The target is an IclR family transcriptional regulator from Bordetella: MASLSFQHPITLVRLACRSAIEELRERTGETSAFVLFIGYERLVQDFVIGQRLLSPNYQTWLRSPTHGSASGKLLLSTVPENNWVDLIGHEPYQAHTPSTITTYEEMVAEIQAIRRQHYCVSKNEGYEGVSAFGYPVVVLGKTVGCITLTVDSASLNESREAFLIEEMLRCVKSIQTVSGSLKLLHDWLF

The starting binder is a nanobody, numbered sequentially along its chain: QVQLVESGGGLVQAGGSLRLSCAASGRTLSFYMMAWFRQAPGKEREFVAAVLVTGGASYADSVKGRFTISRDNAKNTVFLQMNSLKPEDTAVYYCAAFEDRELVGPGLGADYWGQGTQVTVSS

This is the structural model for those sequences.
Amino acid sequence: MASLSFQHPITLVRLACRSAIEELRERTGETSAFVLFIGYERLVQDFVIGQRLLSPNYQTWLRSPTHGSASGKLLLSTVPENNWVDLIGHEPYQAHTPSTITTYEEMVAEIQAIRRQHYCVSKNEGYEGVSAFGYPVVVLGKTVGCITLTVDSASLNESREAFLIEEMLRCVKSIQTVSGSLKLLHDWLF
Amino acid sequence: QVQLVESGGGLVQAGGSLRLSCAASGRTLSFYMMAWFRQAPGKEREFVAAVLVTGGASYADSVKGRFTISRDNAKNTVFLQMNSLKPEDTAVYYCAAFEDRELVGPGLGADYWGQGTQVTVSS
Repeated sequence: MASLSFQHPITLVRLACRSAIEELRERTGETSAFVLFIGYERLVQDFVIGQRLLSPNYQTWLRSPTHGSASGKLLLSTVPENNWVDLIGHEPYQAHTPSTITTYEEMVAEIQAIRRQHYCVSKNEGYEGVSAFGYPVVVLGKTVGCITLTVDSASLNESREAFLIEEMLRCVKSIQTVSGSLKLLHDWLF
Repeated sequence: QVQLVESGGGLVQAGGSLRLSCAASGRTLSFYMMAWFRQAPGKEREFVAAVLVTGGASYADSVKGRFTISRDNAKNTVFLQMNSLKPEDTAVYYCAAFEDRELVGPGLGADYWGQGTQVTVSS
């Protein structure tokens, strides 16, 4: 990745979106991030750390496998199925937990569900005890990235999930009001 | 391969300030998320602050408003300015580097760690 300048579309969008992800973190208490999709890569552009640490493990950084993460499955939902091998390889996909999706058939069903509901949830799929939510940021009909929340799985119930999804929708709508910066980003990407 | 060396720790009275430095060698830091973690005796290592490749910074609630992380890519150095120090800030502070890729959240498995520098805040 080339070094970004202050005038680069990515930098402009990151700066314009900072207050939105800060508000999301303030309202939910959860680690909030803005992730861009550039090609087949997910690049975290900004983040605000939530109230709680997600993992006490000293030897591991929480890495989100593409097929087992909210942002990864959202990215996959934007890619034609015949190109999925370039992102997640051939089935069976590596099982990181008992909940990880490991087959093509299951992944097709999951991506279809994501397309219908317009967000993604990953419960314990990358790491036990860690769940994440992803909500796409769409500009001129194209998904340029997503907003994510990363949470302790033990804190989730139906009402908490509904609350988090609603707050993410509010955040994405706020981000999409910076349409000039997003349009420049779209034109740079596409 | 990146080597990280912290400096600037020491003994300070409550309410005082310290500035920690983390000098890197081996590779340029411009492609890494950089972070500070700390570990008090008998406690788990905890996240303090991070700065992304893109310049976005985030802080643990316990230090927000008092600590500032910054990076100087030309000097291959990361800093932690610590103001309004409290006895609860007493810990070994570690600099960490993470390859630029998606992170789920603050964990403790950095690609590279420094050796740590002791900060002691007396009441």

All structures and binding outcomes here are computed predictions rather than measurements.

## Step 1: S58A and G105L

The binder's Ser58, in CDR2, rests against target Phe47 and Val48 and hydrogen-bonds to the backbone of Ile49. Gly105, in CDR3, grazes target Trp61 and Leu62. With S58A and G105L, the design ranks worse, and no reliable binding arrangement emerges. Losing the serine hydroxyl may matter, but the two mutations cannot be separated. The starting design stays.

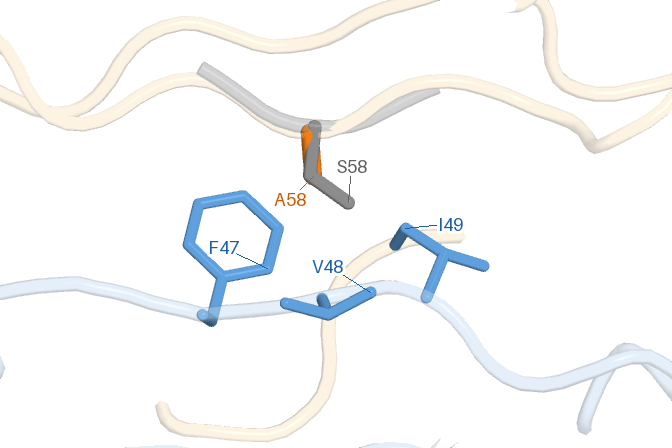
S58A beside target Phe47, Val48 and Ile49, with the old side chain gray, the new one orange and target residues blue. In every panel, a dashed line is a polar contact in that particular model; a bond that most other predictions lack is treated as absent in the text.

## Step 2: T54F

Thr54, in CDR2, lies against target Gln45 and hydrogen-bonds to its backbone. T54F leaves predicted binding unchanged and is not kept. The binder shifts, the ring meets target Leu43, and binder Arg101 moves away from the like-charged target Arg63. These gains may only offset the lost hydrogen bond.

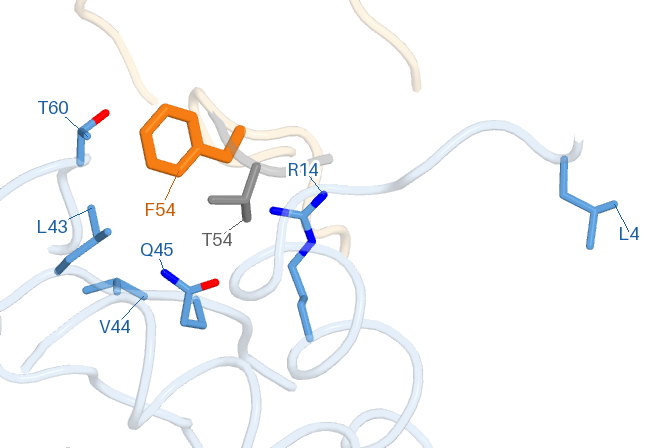
T54F near target Leu43, Val44 and Gln45.

## Step 3: L52M and L103R

Leu52, in CDR2, contacts Val44, Asp46 and Phe47 on a target strand, while Leu103, in CDR3, leans on target Trp61. L52M with L103R is predicted to be harmless, though no gain, and is set aside. Met52 keeps Val44 and Phe47, while Arg103 finds no lasting partner. Binder Arg101 again leaves target Arg63, perhaps compensating for the lost packing.

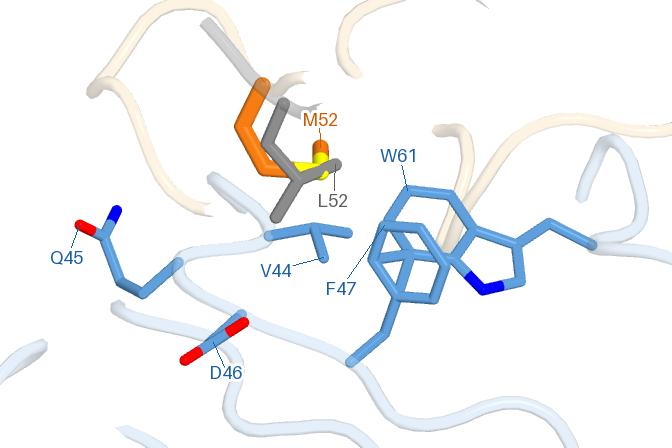
L52M near target Val44, Asp46 and Phe47.

## Step 4: L52T

L52T puts a smaller, polar residue in place of the leucine touching target Val44, Asp46 and Phe47. The design ranks better and becomes the best design so far. Thr52 still contacts Phe47 and adds a hydrogen bond to the backbone of target Gln45, while binder Thr54 gains contact with target Ile10. A hydroxyl probably suits this strand because it can satisfy an exposed backbone group, which neither leucine nor methionine does.

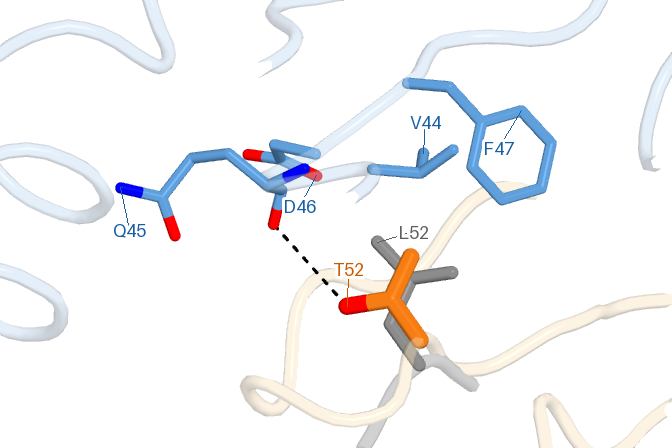
L52T beside target Gln45 and Phe47.

## Step 5: V104T, G105L and L108F

In the best design so far, CDR3 residues Val104, Gly105 and Leu108 have no persistent target contacts. After V104T, G105L and L108F, predicted binding is unchanged, and none is kept. The binder shifts, Thr104 and Leu105 only brush the target, and Phe108 forms a backbone hydrogen bond with target Trp61. Binder Met33 loses target Phe47, so the changes may cancel.

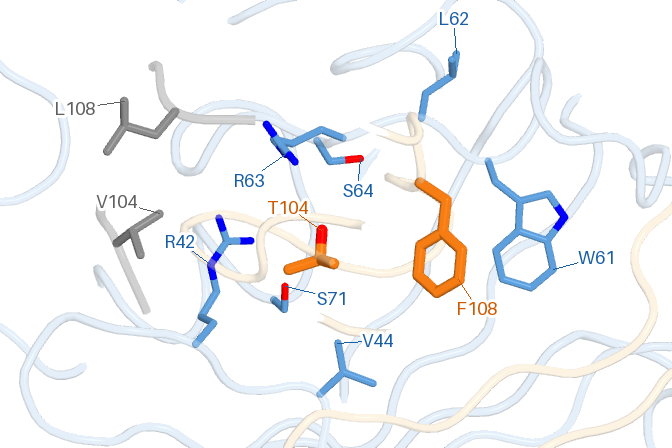
V104T and L108F near target Trp61, Leu62 and Ser64, with the old binder overlaid on the new pose.

## Step 6: L108F

Here L108F alone replaces the leucine that has no regular target partner. It is predicted to be harmless but unhelpful, and is dropped. The ring only skims target Gln59. As the binder shifts, its framework Phe47 gains target Tyr58 while its Glu102 loses a salt bridge to target Arg42, apparently an even trade.

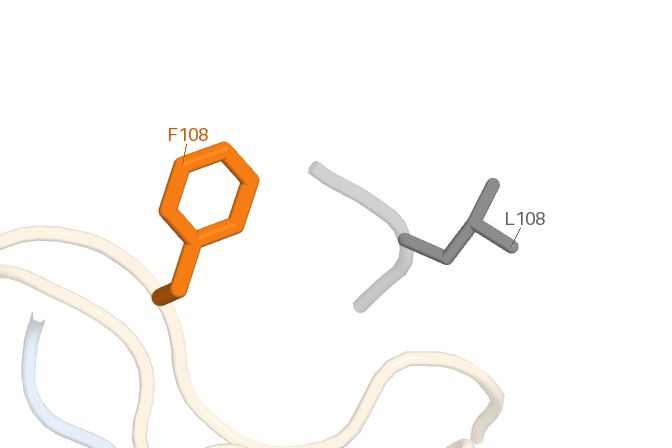
L108F, with the old binder overlaid on the new pose and no target residue close enough to draw.

## Step 7: G56L

Gly56, in CDR2, lightly touches target Arg14, Gln45 and Asp46. G56L reduces predicted binding and is discarded. Leucine does contact target Arg14 and Phe47, but the binder adopts a different pose. The original arrangement probably needs the small size or backbone freedom of glycine.

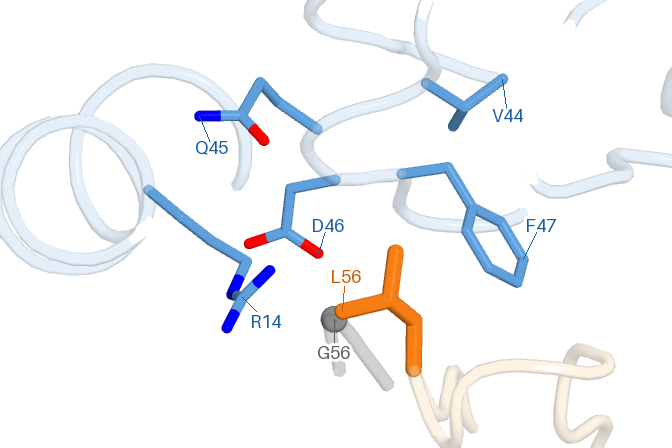
G56L near target Arg14, Gln45, Asp46 and Phe47.

## Step 8: A57S and E102G

The backbone of Ala57, in CDR2, hydrogen-bonds to target Arg18. Glu102, in CDR3, lies against target Arg42 and forms a salt bridge with it. With A57S and E102G, predicted binding is improved, giving a new best design so far.

Ser57 keeps the Arg18 bond, and Gly102 pairs its backbone with that of target Ser64. The binder shifts, bringing its Met33 onto target Trp61, its Asp100 onto Leu43, and the backbone of its Glu99 into a hydrogen bond with Arg63. Glycine may let CDR3 settle into a fit worth more than the salt bridge, although neither mutation is tested alone.

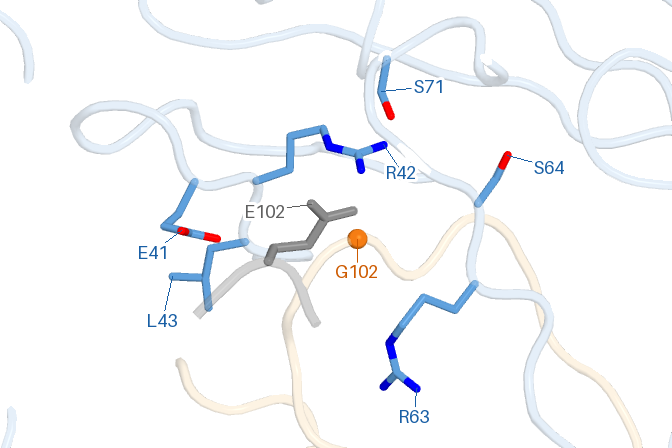
E102G near target Arg42, Arg63 and Ser64.

## Step 9: M33A

Met33, in CDR1, contacts target Val44, Phe47 and Trp61. M33A is predicted to be harmful, so methionine stays. Alanine has no sustained target contact. Despite some new CDR2 packing, binder Thr52 and Thr54 stop packing against target Gln45, and Glu99 loses its bond to target Arg63. The long, flexible methionine likely fills a hydrophobic space that alanine leaves empty.

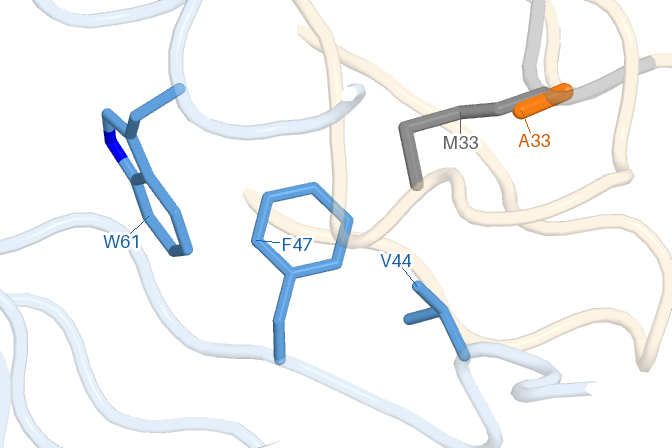
M33A near target Val44, Phe47 and Trp61.

## Step 10: T54W

Thr54 now touches target Ile10 and Gln45, and hydrogen-bonds through its backbone to Arg14 and through its side chain to the Gln45 backbone. With T54W the design ranks far worse and is rejected. No dependable pose is predicted, so contacts cannot explain the result. Since phenylalanine was tolerated earlier, tryptophan may simply be too large.

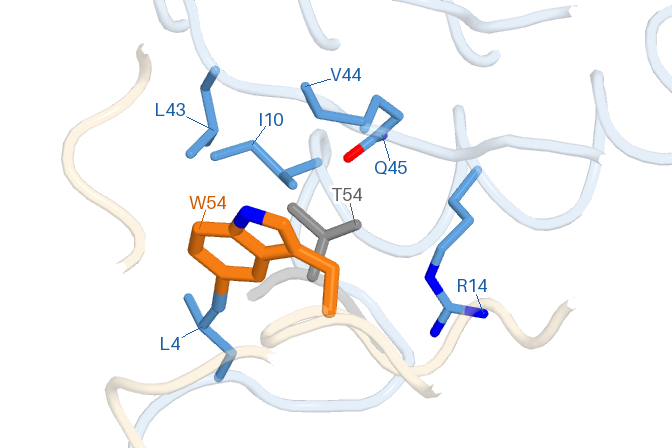
T54W near target Ile10, Arg14, Leu43 and Gln45.

## Step 11: D100E, V104T and L108F

In CDR3, Asp100 contacts target Leu43 and Val44 and hydrogen-bonds to the Val44 backbone. Val104 touches target Leu62 and Ser64, with backbone hydrogen bonds to Leu62 and Thr150. Leu108 grazes target Tyr58 and Thr60. Together, D100E, V104T and L108F reduce predicted binding and are not kept.

Glu100 retains only Leu43, and Thr104 only the Leu62 bond, while Phe108 gains target Gln59 and a backbone bond with Thr60. The longer glutamate may be poorly placed to bond with Val44, but its effect is not isolated.

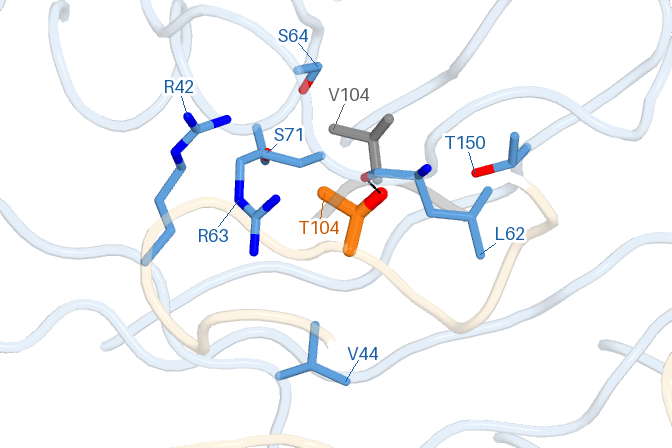
V104T near target Leu62, Ser64 and Thr150.

## Step 12: T54F, R101K and V104T

Thr54 sits against target Ile10, Arg14 and Gln45, and Val104 against Leu62, Ser64 and Thr150. The backbone of Arg101, in CDR3, bonds to target Arg63. Combining T54F, R101K and V104T ranks better, and this becomes the best design so far.

Phe54 keeps the Arg14 backbone bond and nestles among target Ile10, Leu36, Leu43, Val44 and Gln45. Lys101 retains Arg63, Thr104 retains Leu62 and Ser64, and binder Gly102 adds a backbone bond with target Arg42. Burying the ring in a largely hydrophobic pocket is a plausible reason, though credit belongs to the set. In step 2, the same ring packed only against Leu43, so its value seems to depend on the rest of the binder.

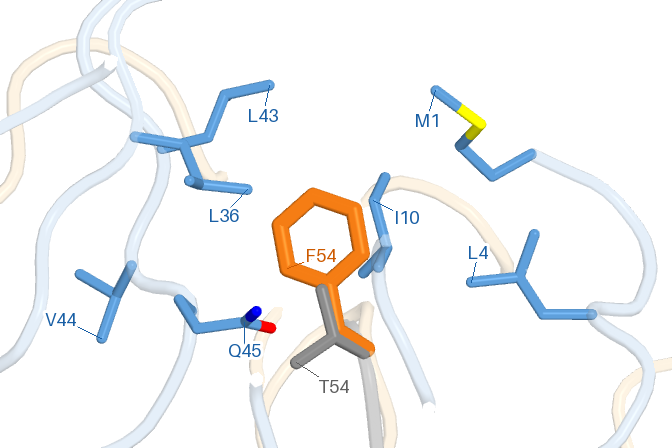
T54F among target Ile10, Leu36, Leu43, Val44 and Gln45.

## Step 13: E99D and L108F

In CDR3, the backbone of Glu99 bonds to target Arg63, and Leu108 rests on target Asn57. E99D with L108F is predicted to be harmful, and both are dropped. Asp99 hardly reaches Arg63, Phe108 only brushes target Leu62 and Tyr127, and binder Asp100 loses its bond to target Val44. Either mutation could be unsettling the loop.

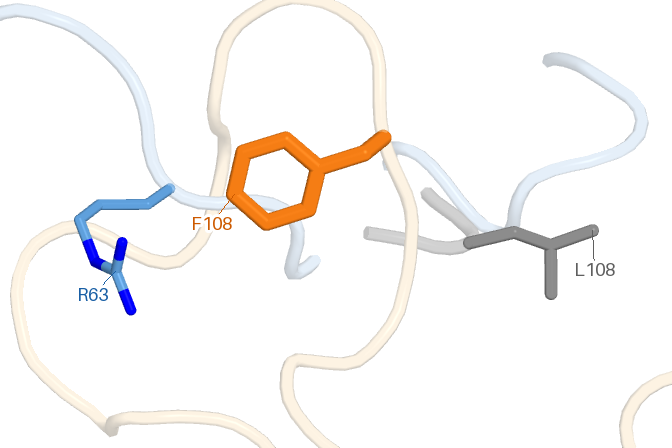
L108F with target Arg63, and the old binder overlaid on the new pose.

## Step 14: G107T

Gly107, in CDR3, forms backbone hydrogen bonds with Thr60 and Trp61 in a target loop. G107T greatly reduces predicted binding, so glycine remains. The binder takes a different pose, in which threonine merely grazes target Tyr58. A branched side chain probably prevents the two backbones from approaching closely.

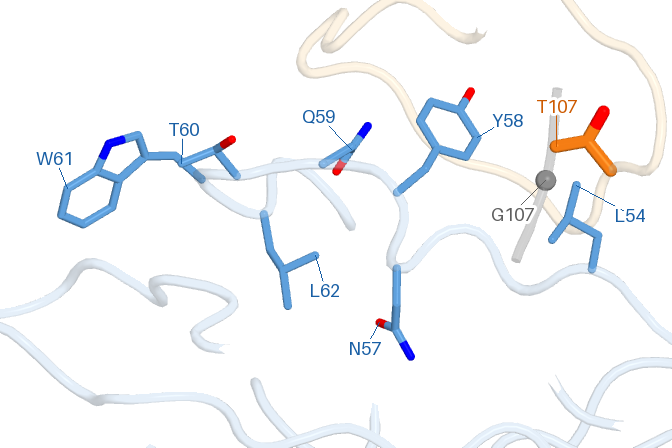
G107T near target Tyr58, Thr60 and Trp61.

## Step 15: F54Q and G105N

Phe54 occupies the pocket around target Ile10, Leu36 and Leu43, and Gly105 pairs its backbone with that of target Leu62. With F54Q and G105N, the design ranks far worse, and neither is kept.

Gln54 holds only target Ile10 and the Arg14 bond. Asn105 keeps Leu62 and adds a hydrogen bond to target Thr150, but binder Pro106 loses target Thr31 and Asp100 loses its Val44 bond. Lost hydrophobic packing is a likely cause, though crowding in CDR3 may contribute.

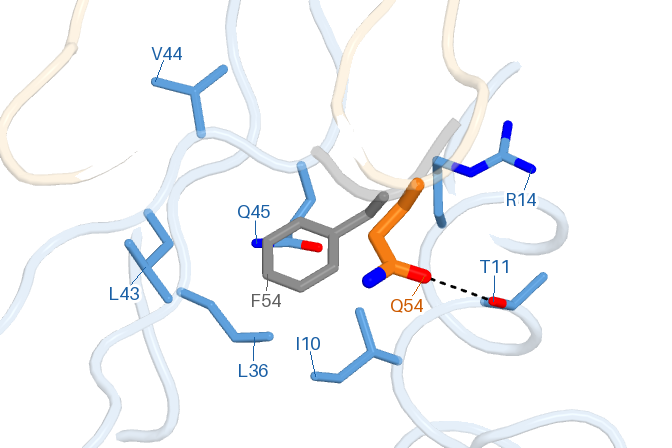
F54Q among target Ile10, Leu36, Leu43 and Gln45.

## The resulting design

The best design overall comes from step 12 and carries L52T, T54F, A57S, R101K, E102G and V104T. It ranks far better than the start, with a confidently predicted interface.

Its sequence is: QVQLVESGGGLVQAGGSLRLSCAASGRTLSFYMMAWFRQAPGKEREFVAAVTVFGGSSYADSVKGRFTISRDNAKNTVFLQMNSLKPEDTAVYYCAAFEDKGLTGPGLGADYWGQGTQVTVSS

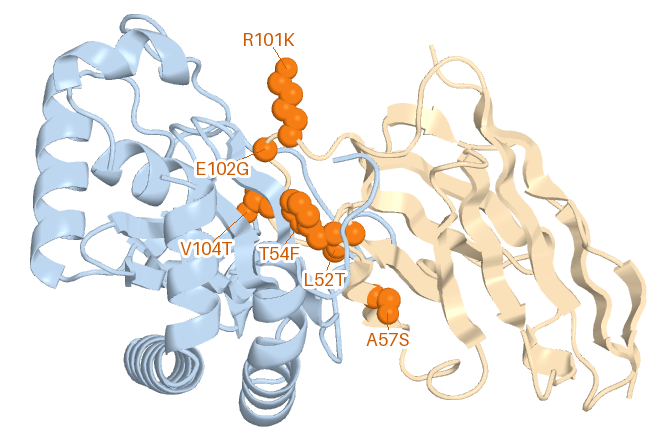
The final complex, with the target pale blue, the binder pale orange and side chains that differ from the start as orange spheres.

## What this target wants

Along the target strand from Leu43 to Phe47, the predictions favor hydrophobic packing combined with short polar side chains that reach the backbone. Binder Met33 covers target Val44 and Trp61, and Phe54 fills the pocket by Ile10, Leu36 and Leu43, though its benefit appears only alongside other mutations. Binder Thr52, Ser58 and Asp100 bond to the backbones of target Gln45, Ile49 and Val44, respectively.

Along the target loop from Thr60 to Ser64, the predictions favor close backbone pairing by CDR3, with glycine at binder position 107 and, less certainly, at 102 and 105. Salt bridges from binder Asp61 to target Arg25 and from Asp111 to Arg63 are present at both start and finish, but are untested.

The predictions argue against bulk at binder positions 56 and 107, trimming Met33 to alanine, and tryptophan or probably glutamine at 54. Phenylalanine at 108 brings no predicted gain in any design tried.